# Side-chain substitutions in a nanobody against a putative pre-16S rRNA nuclease

The target was a putative pre-16S rRNA nuclease from Chloroflexota.

Target sequence: MRTIGLDVGERRVGIAICDTAGILATPYSAIERKSLDRDILAISEIAAKEEVMRIVVGMPFSLDGSEGYQAKKTLIFYEAIKEAIVPIPVELWDERFSTDEAARRLAEAGVTPSRNKARLDASAAAVILQSYLDTNRMS

Starting nanobody, numbered sequentially along the chain: QVQLQESGGGLVQAGGSLRLSCAASGNSRLLNYMGWYRQAPGKEREFVAAILRSGVTSYADSVKGRFTISRDNAKNTVYLQMNSLKPEDTAVYYCASAVGRYWGQGTQVTVSS

Predicted starting complex, target first:
Amino acid sequence: MRTIGLDVGERRVGIAICDTAGILATPYSAIERKSLDRDILAISEIAAKEEVMRIVVGMPFSLDGSEGYQAKKTLIFYEAIKEAIVPIPVELWDERFSTDEAARRLAEAGVTPSRNKARLDASAAAVILQSYLDTNRMS
Amino acid sequence: QVQLQESGGGLVQAGGSLRLSCAASGNSRLLNYMGWYRQAPGKEREFVAAILRSGVTSYADSVKGRFTISRDNAKNTVYLQMNSLKPEDTAVYYCASAVGRYWGQGTQVTVSS
């Protein structure tokens, strides 16, 4: 099941994609944010091109589980893309579940952080997506 | 459920213009993302242009500056104005909605030299 993961920042959205088996997340790209609607259109084009079946949006809760400024901004993005990209399901994923194990698995697969800002954002999205895939794997 | 019906295709000389229309009906939640794709003989289907209900647009590099996508939300109709047509624009043009989940039957555009 082709899934993409999104790391929604103020300036950029990091994008990661998984293999068709849904096992390994890899960095895909990052987009420079311009406006909510343009951001959504850019992601929709990727979803169409890659035949995406699910979108996972990282949710940056504060450590105590509260919704800080970034979490509220992410919810606005989530609601907008969820409405725009129907029928592709869009899920929130608590970034506090993004573990050292997910990052370690990516490093073992040769997926490492980059000094390039766009590549860093895509790598962060890959950690989020990998954590989702590891947790939701049927076992 | 969505129904998409293209019209406006035909034969035109290089440098000419055509305007395609796509009338859409059905579940309005599936009509936010609307787009045009094309397929030339022996080639894979390729993206041409897309538009959201908000009016924001995107174009393939090969058509930027020559093609304009627009929509009339009251009529659920999407248009593709194609100017400065070239023989390489010859293809069947498809209207699509819901991020490529629904497709029209296609309309033939032939650009002669």
């Amino acid at each position: 099941m082709r899934t993409i993961g999104l790391d929604v920042g103020e300036r950029r959205v990091g994008i990661a994609i998984c293999d068709t088996a849904g096992i390994l997340a890899t960095p895909y790209s990052a987009i420079e944010r311009k406006s909510l609607d343009r951001d959504i259109l850019a992601i929709s084009e990727i979803a169409a091109k890659e035949e995406v079946m699910r979108i996972v949006v990282g949710m940056p809760f504060s450590l105590d589980g509260s919704e800080g400024y970034q979490a509220k901004k992410t919810l606005i993005f989530y609601e907008a893309i969820k409405e725009a990209i129907v029928p592709i399901p869009v899920e929130l994923w608590d970034e506090r579940f993004s573990t050292d194990e997910a990052a370690r698995r990516l490093a073992e697969a040769g997926v490492t952080p980059s000094r390039n800002k766009a590549r860093l954002d895509a790598s962060a999205a890959a950690v989020i997506l990998q954590s989702y895939l590891d947790t939701n794997r049927m076992s | 459920q969505v129904q998409l019906q293209e019209s406006g295709g035909g034969l035109v000389q290089a440098g000419g213009s055509l305007r395609l229309s796509c009338a859409a009906s059905g579940n309005s939640r599936l009509l936010n993302y609307m787009g045009w794709y094309r397929q030339a003989p022996g080639k894979e289907r390729e993206f041409v242009a897309a538009i959201l209900r908000s009016g924001v647009t995107s174009y393939a590099d090969s058509v930027k500056g020559r093609f304009t996508i627009s929509r009339d939300n009251a009529k659920n109709t999407v248009y593709l104005q194609m100017n400065s047509l070239k023989p390489e624009d010859t293809a069947v043009y498809y209207c699509a909605s819901a991020v490529g989940r629904y497709w029209g039957q296609g309309t033939q555009v032939t650009v002669s030299s």

All structures and binding effects described here were computed, not measured.

## 1. Positions 29 and 33

The first trial changed binder arginine 29 to tyrosine and tyrosine 33 to tryptophan, both in CDR1. Arg29 grazed target Glu83 and Val86, while Tyr33 rested against target Leu41 and Ser44.

The pair seemed to diminish predicted affinity greatly. The variant could not be placed reliably on the target, possibly because tryptophan was too bulky, although either substitution could have been responsible.

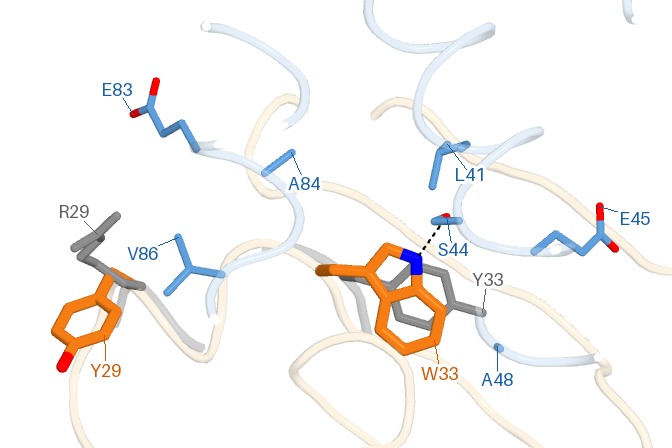
Tyrosine 33 to tryptophan and arginine 29 to tyrosine, with old side chains gray, new ones orange, and target residues, including Leu41, Ser44, Glu83 and Val86, blue. In every panel, a dashed line is a polar contact in that particular model; some don't hold up in repeat predictions, and the text doesn't count them.

## 2. Positions 33 and 56

Binder tyrosine 33 to valine was paired with valine 56 to lysine in CDR2. Tyr33 met target Leu41 and Ser44, and Val56 met target Asp37 and Arg38.

With these swapped in, the nanobody ended up a much weaker predicted binder. No dependable complex emerged. Valine may have lacked the ring's reach, or lysine may have been repelled by Arg38.

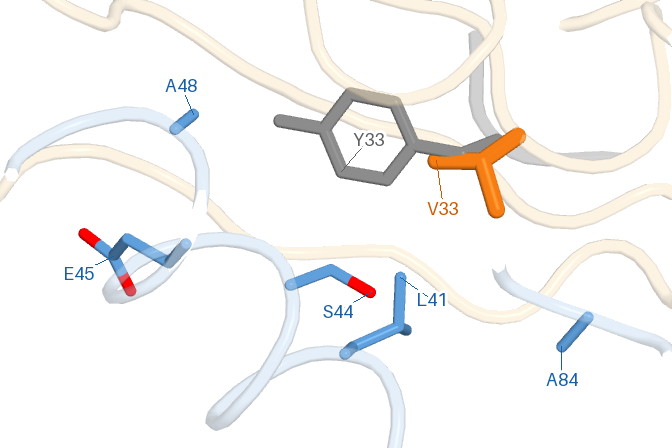
Tyrosine 33 to valine, with target Leu41, Ser44 and Glu45.

## 3. Position 50

In CDR2, the substitution was alanine 50 to tyrosine. The alanine made only glancing contact with target Leu41 and Glu45.

Far weaker binding was computed for this variant. Its placement was uncertain, perhaps because the space beside the target helix admitted a methyl group but no ring.

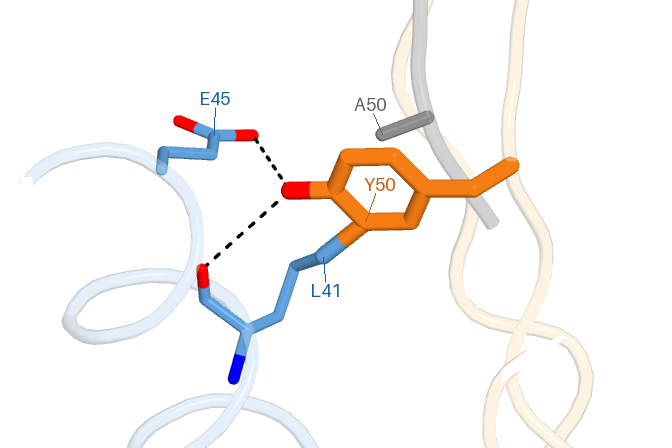
Alanine 50 to tyrosine, with target Leu41 and Glu45.

## 4. Positions 29 and 30

This trial combined arginine 29 to asparagine with leucine 30 to proline in CDR1. Arg29 brushed target Glu83 and Val86, and Leu30 lay against the target loop at Val86 and Pro87.

The variant's predicted affinity decreased sharply. No reliable contacts were available to explain this, although proline could have distorted the CDR1 backbone.

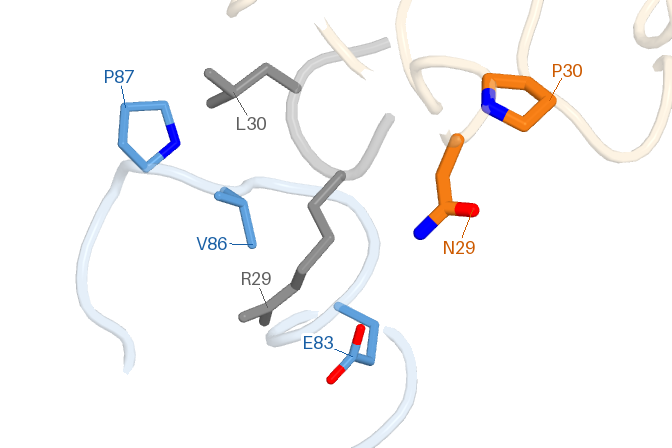
Leucine 30 to proline and arginine 29 to asparagine, overlaid on the earlier design's pose, with target Glu83, Val86 and Pro87.

## 5. Positions 29 and 101

Binder arginine 29 to methionine accompanied arginine 101 to asparagine in CDR3. Arg29 skimmed target Glu83 and Val86, while Arg101 leaned on target Pro87 and Ile88.

With these substitutions, engagement with the target was expected to be severely impaired. The binding mode was unresolved. Removing positive charge near acidic target residues, or shortening residue 101, may have contributed.

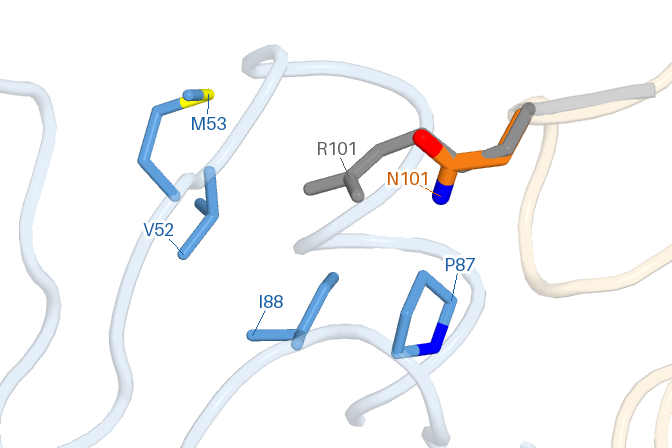
Arginine 101 to asparagine, with target Pro87 and Ile88.

## 6. Position 33

Binder tyrosine 33 to alanine was tested alone, at the residue contacting target Leu41 and Ser44.

In predicted binding, the advantage went to the running best, still the starting design, by a wide margin. The variant had no well-defined placement. Because this substitution was isolated, it suggested that the ring was an important support against the target helix.

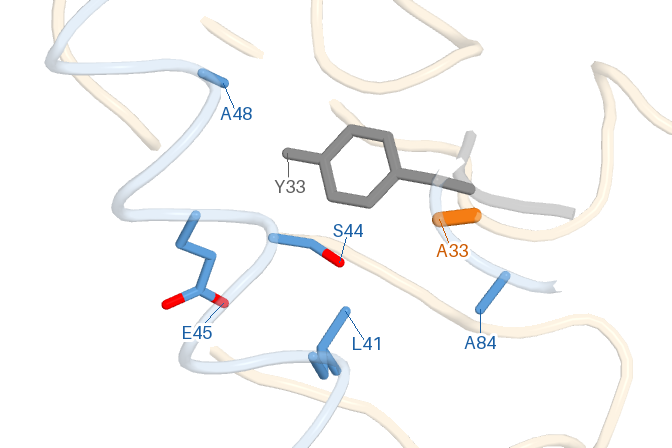
Tyrosine 33 to alanine, with target Leu41, Ser44 and Glu45.

## 7. Position 56

The next substitution was binder valine 56 to threonine. The valine sat against target Asp37 and Arg38.

Threonine seemed to enhance predicted affinity, and the variant became the running best. Thr56 kept those contacts, reached target Leu41 and formed a hydrogen bond to Asp37. It probably suited this charged patch by retaining valine's branched shape while adding a hydroxyl.

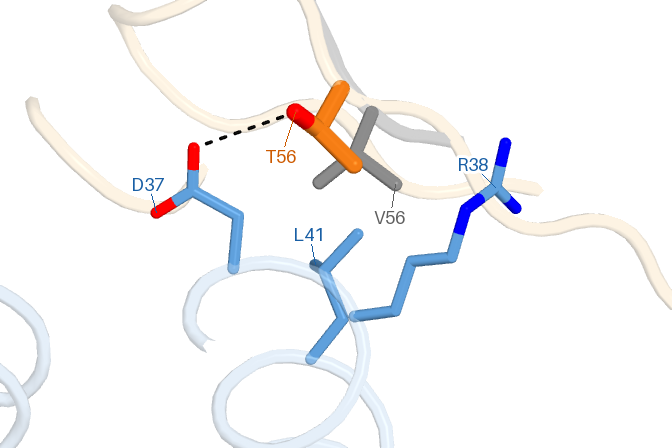
Valine 56 to threonine, with target Asp37, Arg38 and Leu41.

## 8. Positions 58 and 98

Serine 58 to arginine in CDR2 came with alanine 98 to tyrosine in CDR3. Ser58 touched target Leu41 and hydrogen-bonded to target Glu45, whereas Ala98 only grazed target Val86 and Pro87.

Swapping these in left a far weaker predicted binder. No trustworthy complex was obtained. Either larger side chain could have crowded the interface, and the serine hydroxyl was also gone.

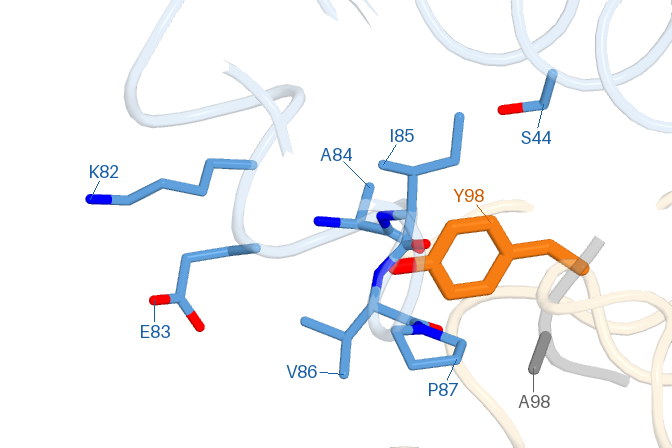
Alanine 98 to tyrosine, overlaid on the earlier design's pose, with target Ser44 and Lys82 through Pro87.

## 9. Positions 52 and 101

This trial made leucine 52 to tyrosine in CDR2 and arginine 101 to methionine in CDR3. Leu52 contacted target Asp37 and Leu41, and Arg101 contacted target Pro87.

Computation gave much weaker binding for the pair. With its position on the target unsettled, crowding at 52 and loss of charge at 101 both remained plausible causes.

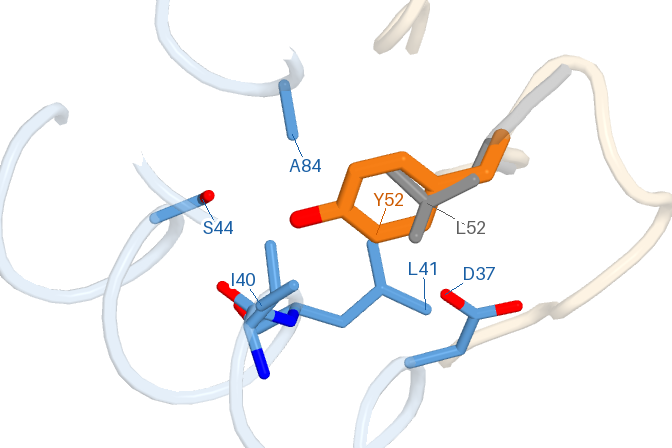
Leucine 52 to tyrosine, overlaid on the earlier design's pose, with target Asp37, Ile40 and Leu41.

## 10. Positions 31 and 57

Leucine 31 to phenylalanine in CDR1 was combined with threonine 57 to serine in CDR2. Leu31 had no persistent target contact, and Thr57 lightly touched target Arg38 and Leu41.

The variant's predicted affinity increased, and both substitutions were carried forward. Ser57 made a backbone hydrogen bond with Arg38, while Phe31 found no lasting partner and binder Thr56 lost contact with Leu41. The smaller serine may have let CDR2 settle differently, but neither substitution could be credited alone.

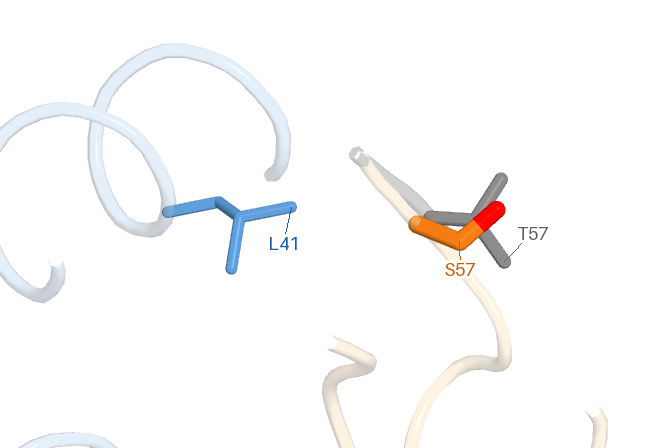
Threonine 57 to serine, with target Leu41.

## 11. Positions 30 and 31

CDR1 next received leucine 30 to glycine and phenylalanine 31 to isoleucine. Leu30 rested on target Val86 and Pro87, while Phe31 made no consistent target contact.

Engagement was predicted to be heavily impaired. Gly30 merely brushed target Glu83, and Ile31 remained unengaged. Binder Asn32 gained packing and a hydrogen bond with Glu83, while binder Ser58 lost contact with target Leu41. Glycine may have loosened the loop, though its effect was not isolated.

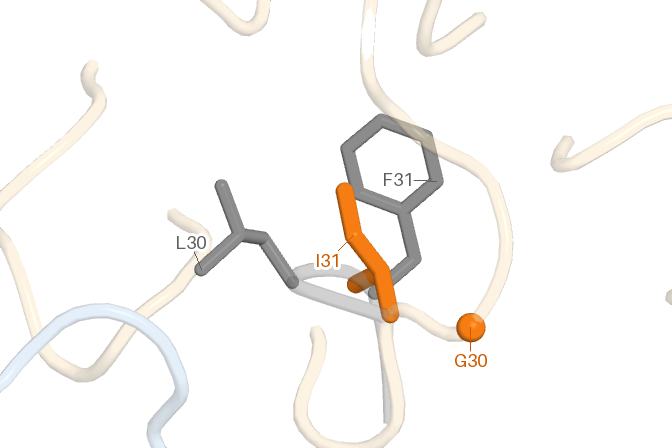
Leucine 30 to glycine and phenylalanine 31 to isoleucine, with the old binder overlaid on the new pose and no target residue near enough to draw.

## 12. Positions 30 and 33

Binder leucine 30 to asparagine was paired with tyrosine 33 to phenylalanine. Leu30 met target Val86 and Pro87, and Tyr33 now touched target Leu41, Ser44 and Glu45.

The predicted advantage lay with the variant, which became the running best. Phe33 kept the ring's contacts and added target Ala48. Asn30 only skimmed Val86 and Pro87, but binder Arg29 settled against Val86. Binder Ser58 lost contact with Leu41. Removing the hydroxyl may have seated the ring better along the helix, although Asn30 could also have contributed.

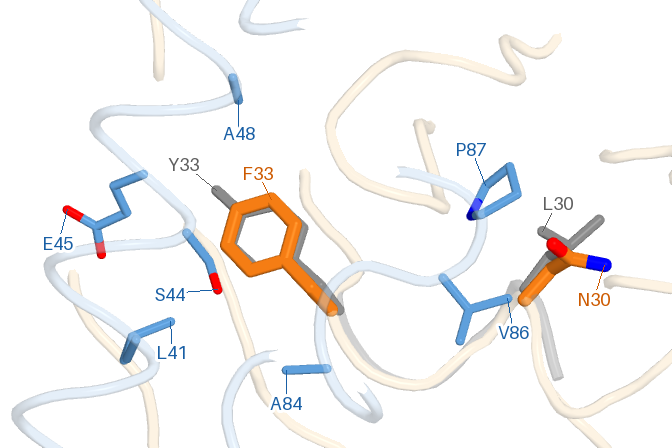
Tyrosine 33 to phenylalanine and leucine 30 to asparagine, with target Leu41, Ser44, Glu45, Ala48, Val86 and Pro87.

## 13. Positions 52 and 99

Leucine 52 to isoleucine in CDR2 accompanied valine 99 to alanine in CDR3. Leu52 touched target Asp37, Ile40 and Leu41, and Val99 touched target Ala47, Ala48 and Ile85.

The pair seemed to leave predicted affinity roughly intact and was not carried forward. Ile52 lost Ile40 and Ala99 lost Ile85, but their other contacts persisted. A new hydrogen bond between the backbones of binder Phe33 and target Ala84 may have offset the reduced packing.

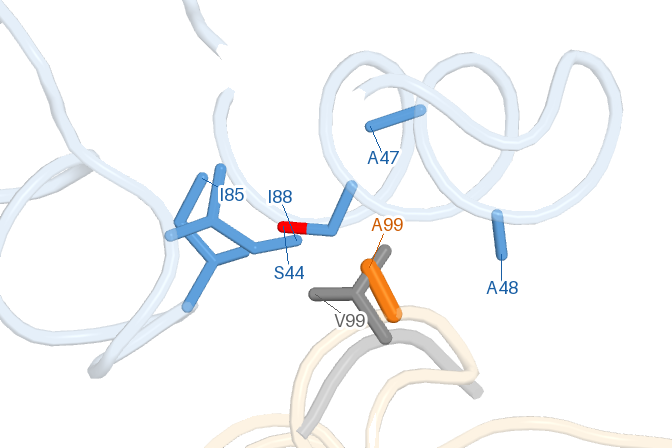
Valine 99 to alanine, with target Ala47, Ala48 and Ile85.

## 14. Position 56

Binder threonine 56 to asparagine was tested alone. Thr56 lay against target Asp37 and Arg38.

With asparagine in place, the nanobody ended up a much weaker predicted binder. It could not be positioned with confidence. Polarity alone therefore appeared insufficient, and the beta-branched shape shared by valine and threonine probably mattered.

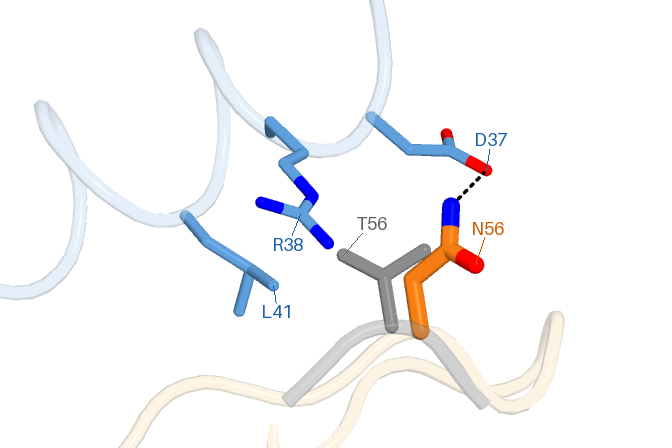
Threonine 56 to asparagine, with target Asp37, Arg38 and Leu41.

## 15. Positions 56 and 99

Binder threonine 56 to lysine was combined with valine 99 to methionine. Thr56 contacted target Asp37 and Arg38, and Val99 contacted target Ala47, Ala48 and Ile85.

Far weaker binding was computed, and the running best stood. No reliable arrangement was found. Both long side chains may have overfilled sites suited to compact ones, but their effects could not be separated.

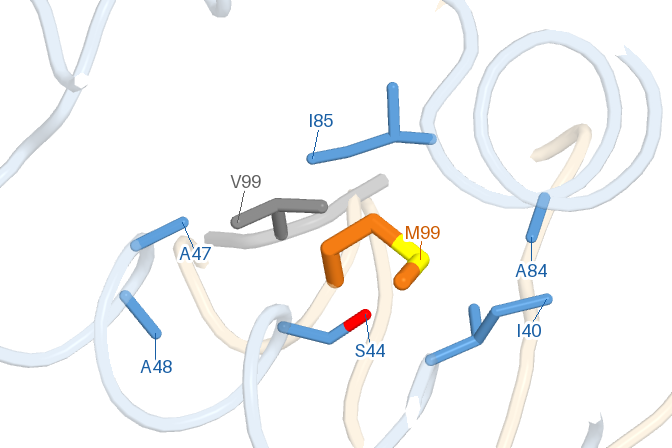
Valine 99 to methionine, with target Ala47, Ala48 and Ile85.

## What the predictions favored

The best design came from trial 12 and was predicted to bind far better than the start. It carried leucine 30 to asparagine, leucine 31 to phenylalanine, tyrosine 33 to phenylalanine, valine 56 to threonine and threonine 57 to serine.

Final sequence: QVQLQESGGGLVQAGGSLRLSCAASGNSRNFNFMGWYRQAPGKEREFVAAILRSGTSSYADSVKGRFTISRDNAKNTVYLQMNSLKPEDTAVYYCASAVGRYWGQGTQVTVSS

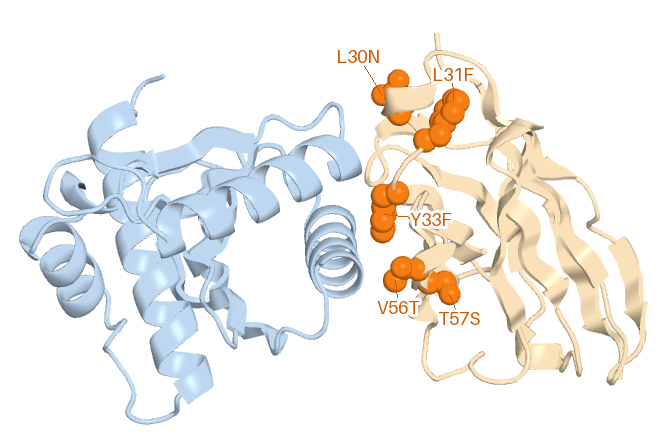
The final complex, with the target pale blue, the binder pale orange, and side chains differing from the start as orange spheres.

The predictions favored a single aromatic ring at binder position 33, lying along target Leu41, Ser44, Glu45 and Ala48. Aliphatic residues flanked it, with leucine or isoleucine at 52 and valine or alanine at 99. Near target Asp37 and Arg38, they favored small hydroxyl-bearing residues, most clearly the branched Thr56.

In the final model, binder Ser54 and Ser58 hydrogen-bonded to target Asp37 and Glu45, respectively, and binder Ser57 made a backbone hydrogen bond with target Arg38. Binder Arg53 formed a salt bridge with target Glu83, and binder Asn32 touched target Ala84, although positions 32, 53 and 54 were never varied. Binder Arg29 and Arg101 covered the target loop at Val86 and Pro87.

Single substitutions argued against alanine at 33, tyrosine at 50 and asparagine at 56. Paired substitutions argued, less decisively, against tryptophan or valine at 33, glycine or proline at 30, lysine at 56, larger residues at 52, 58, 98 and 99, and replacement of Arg29 or Arg101.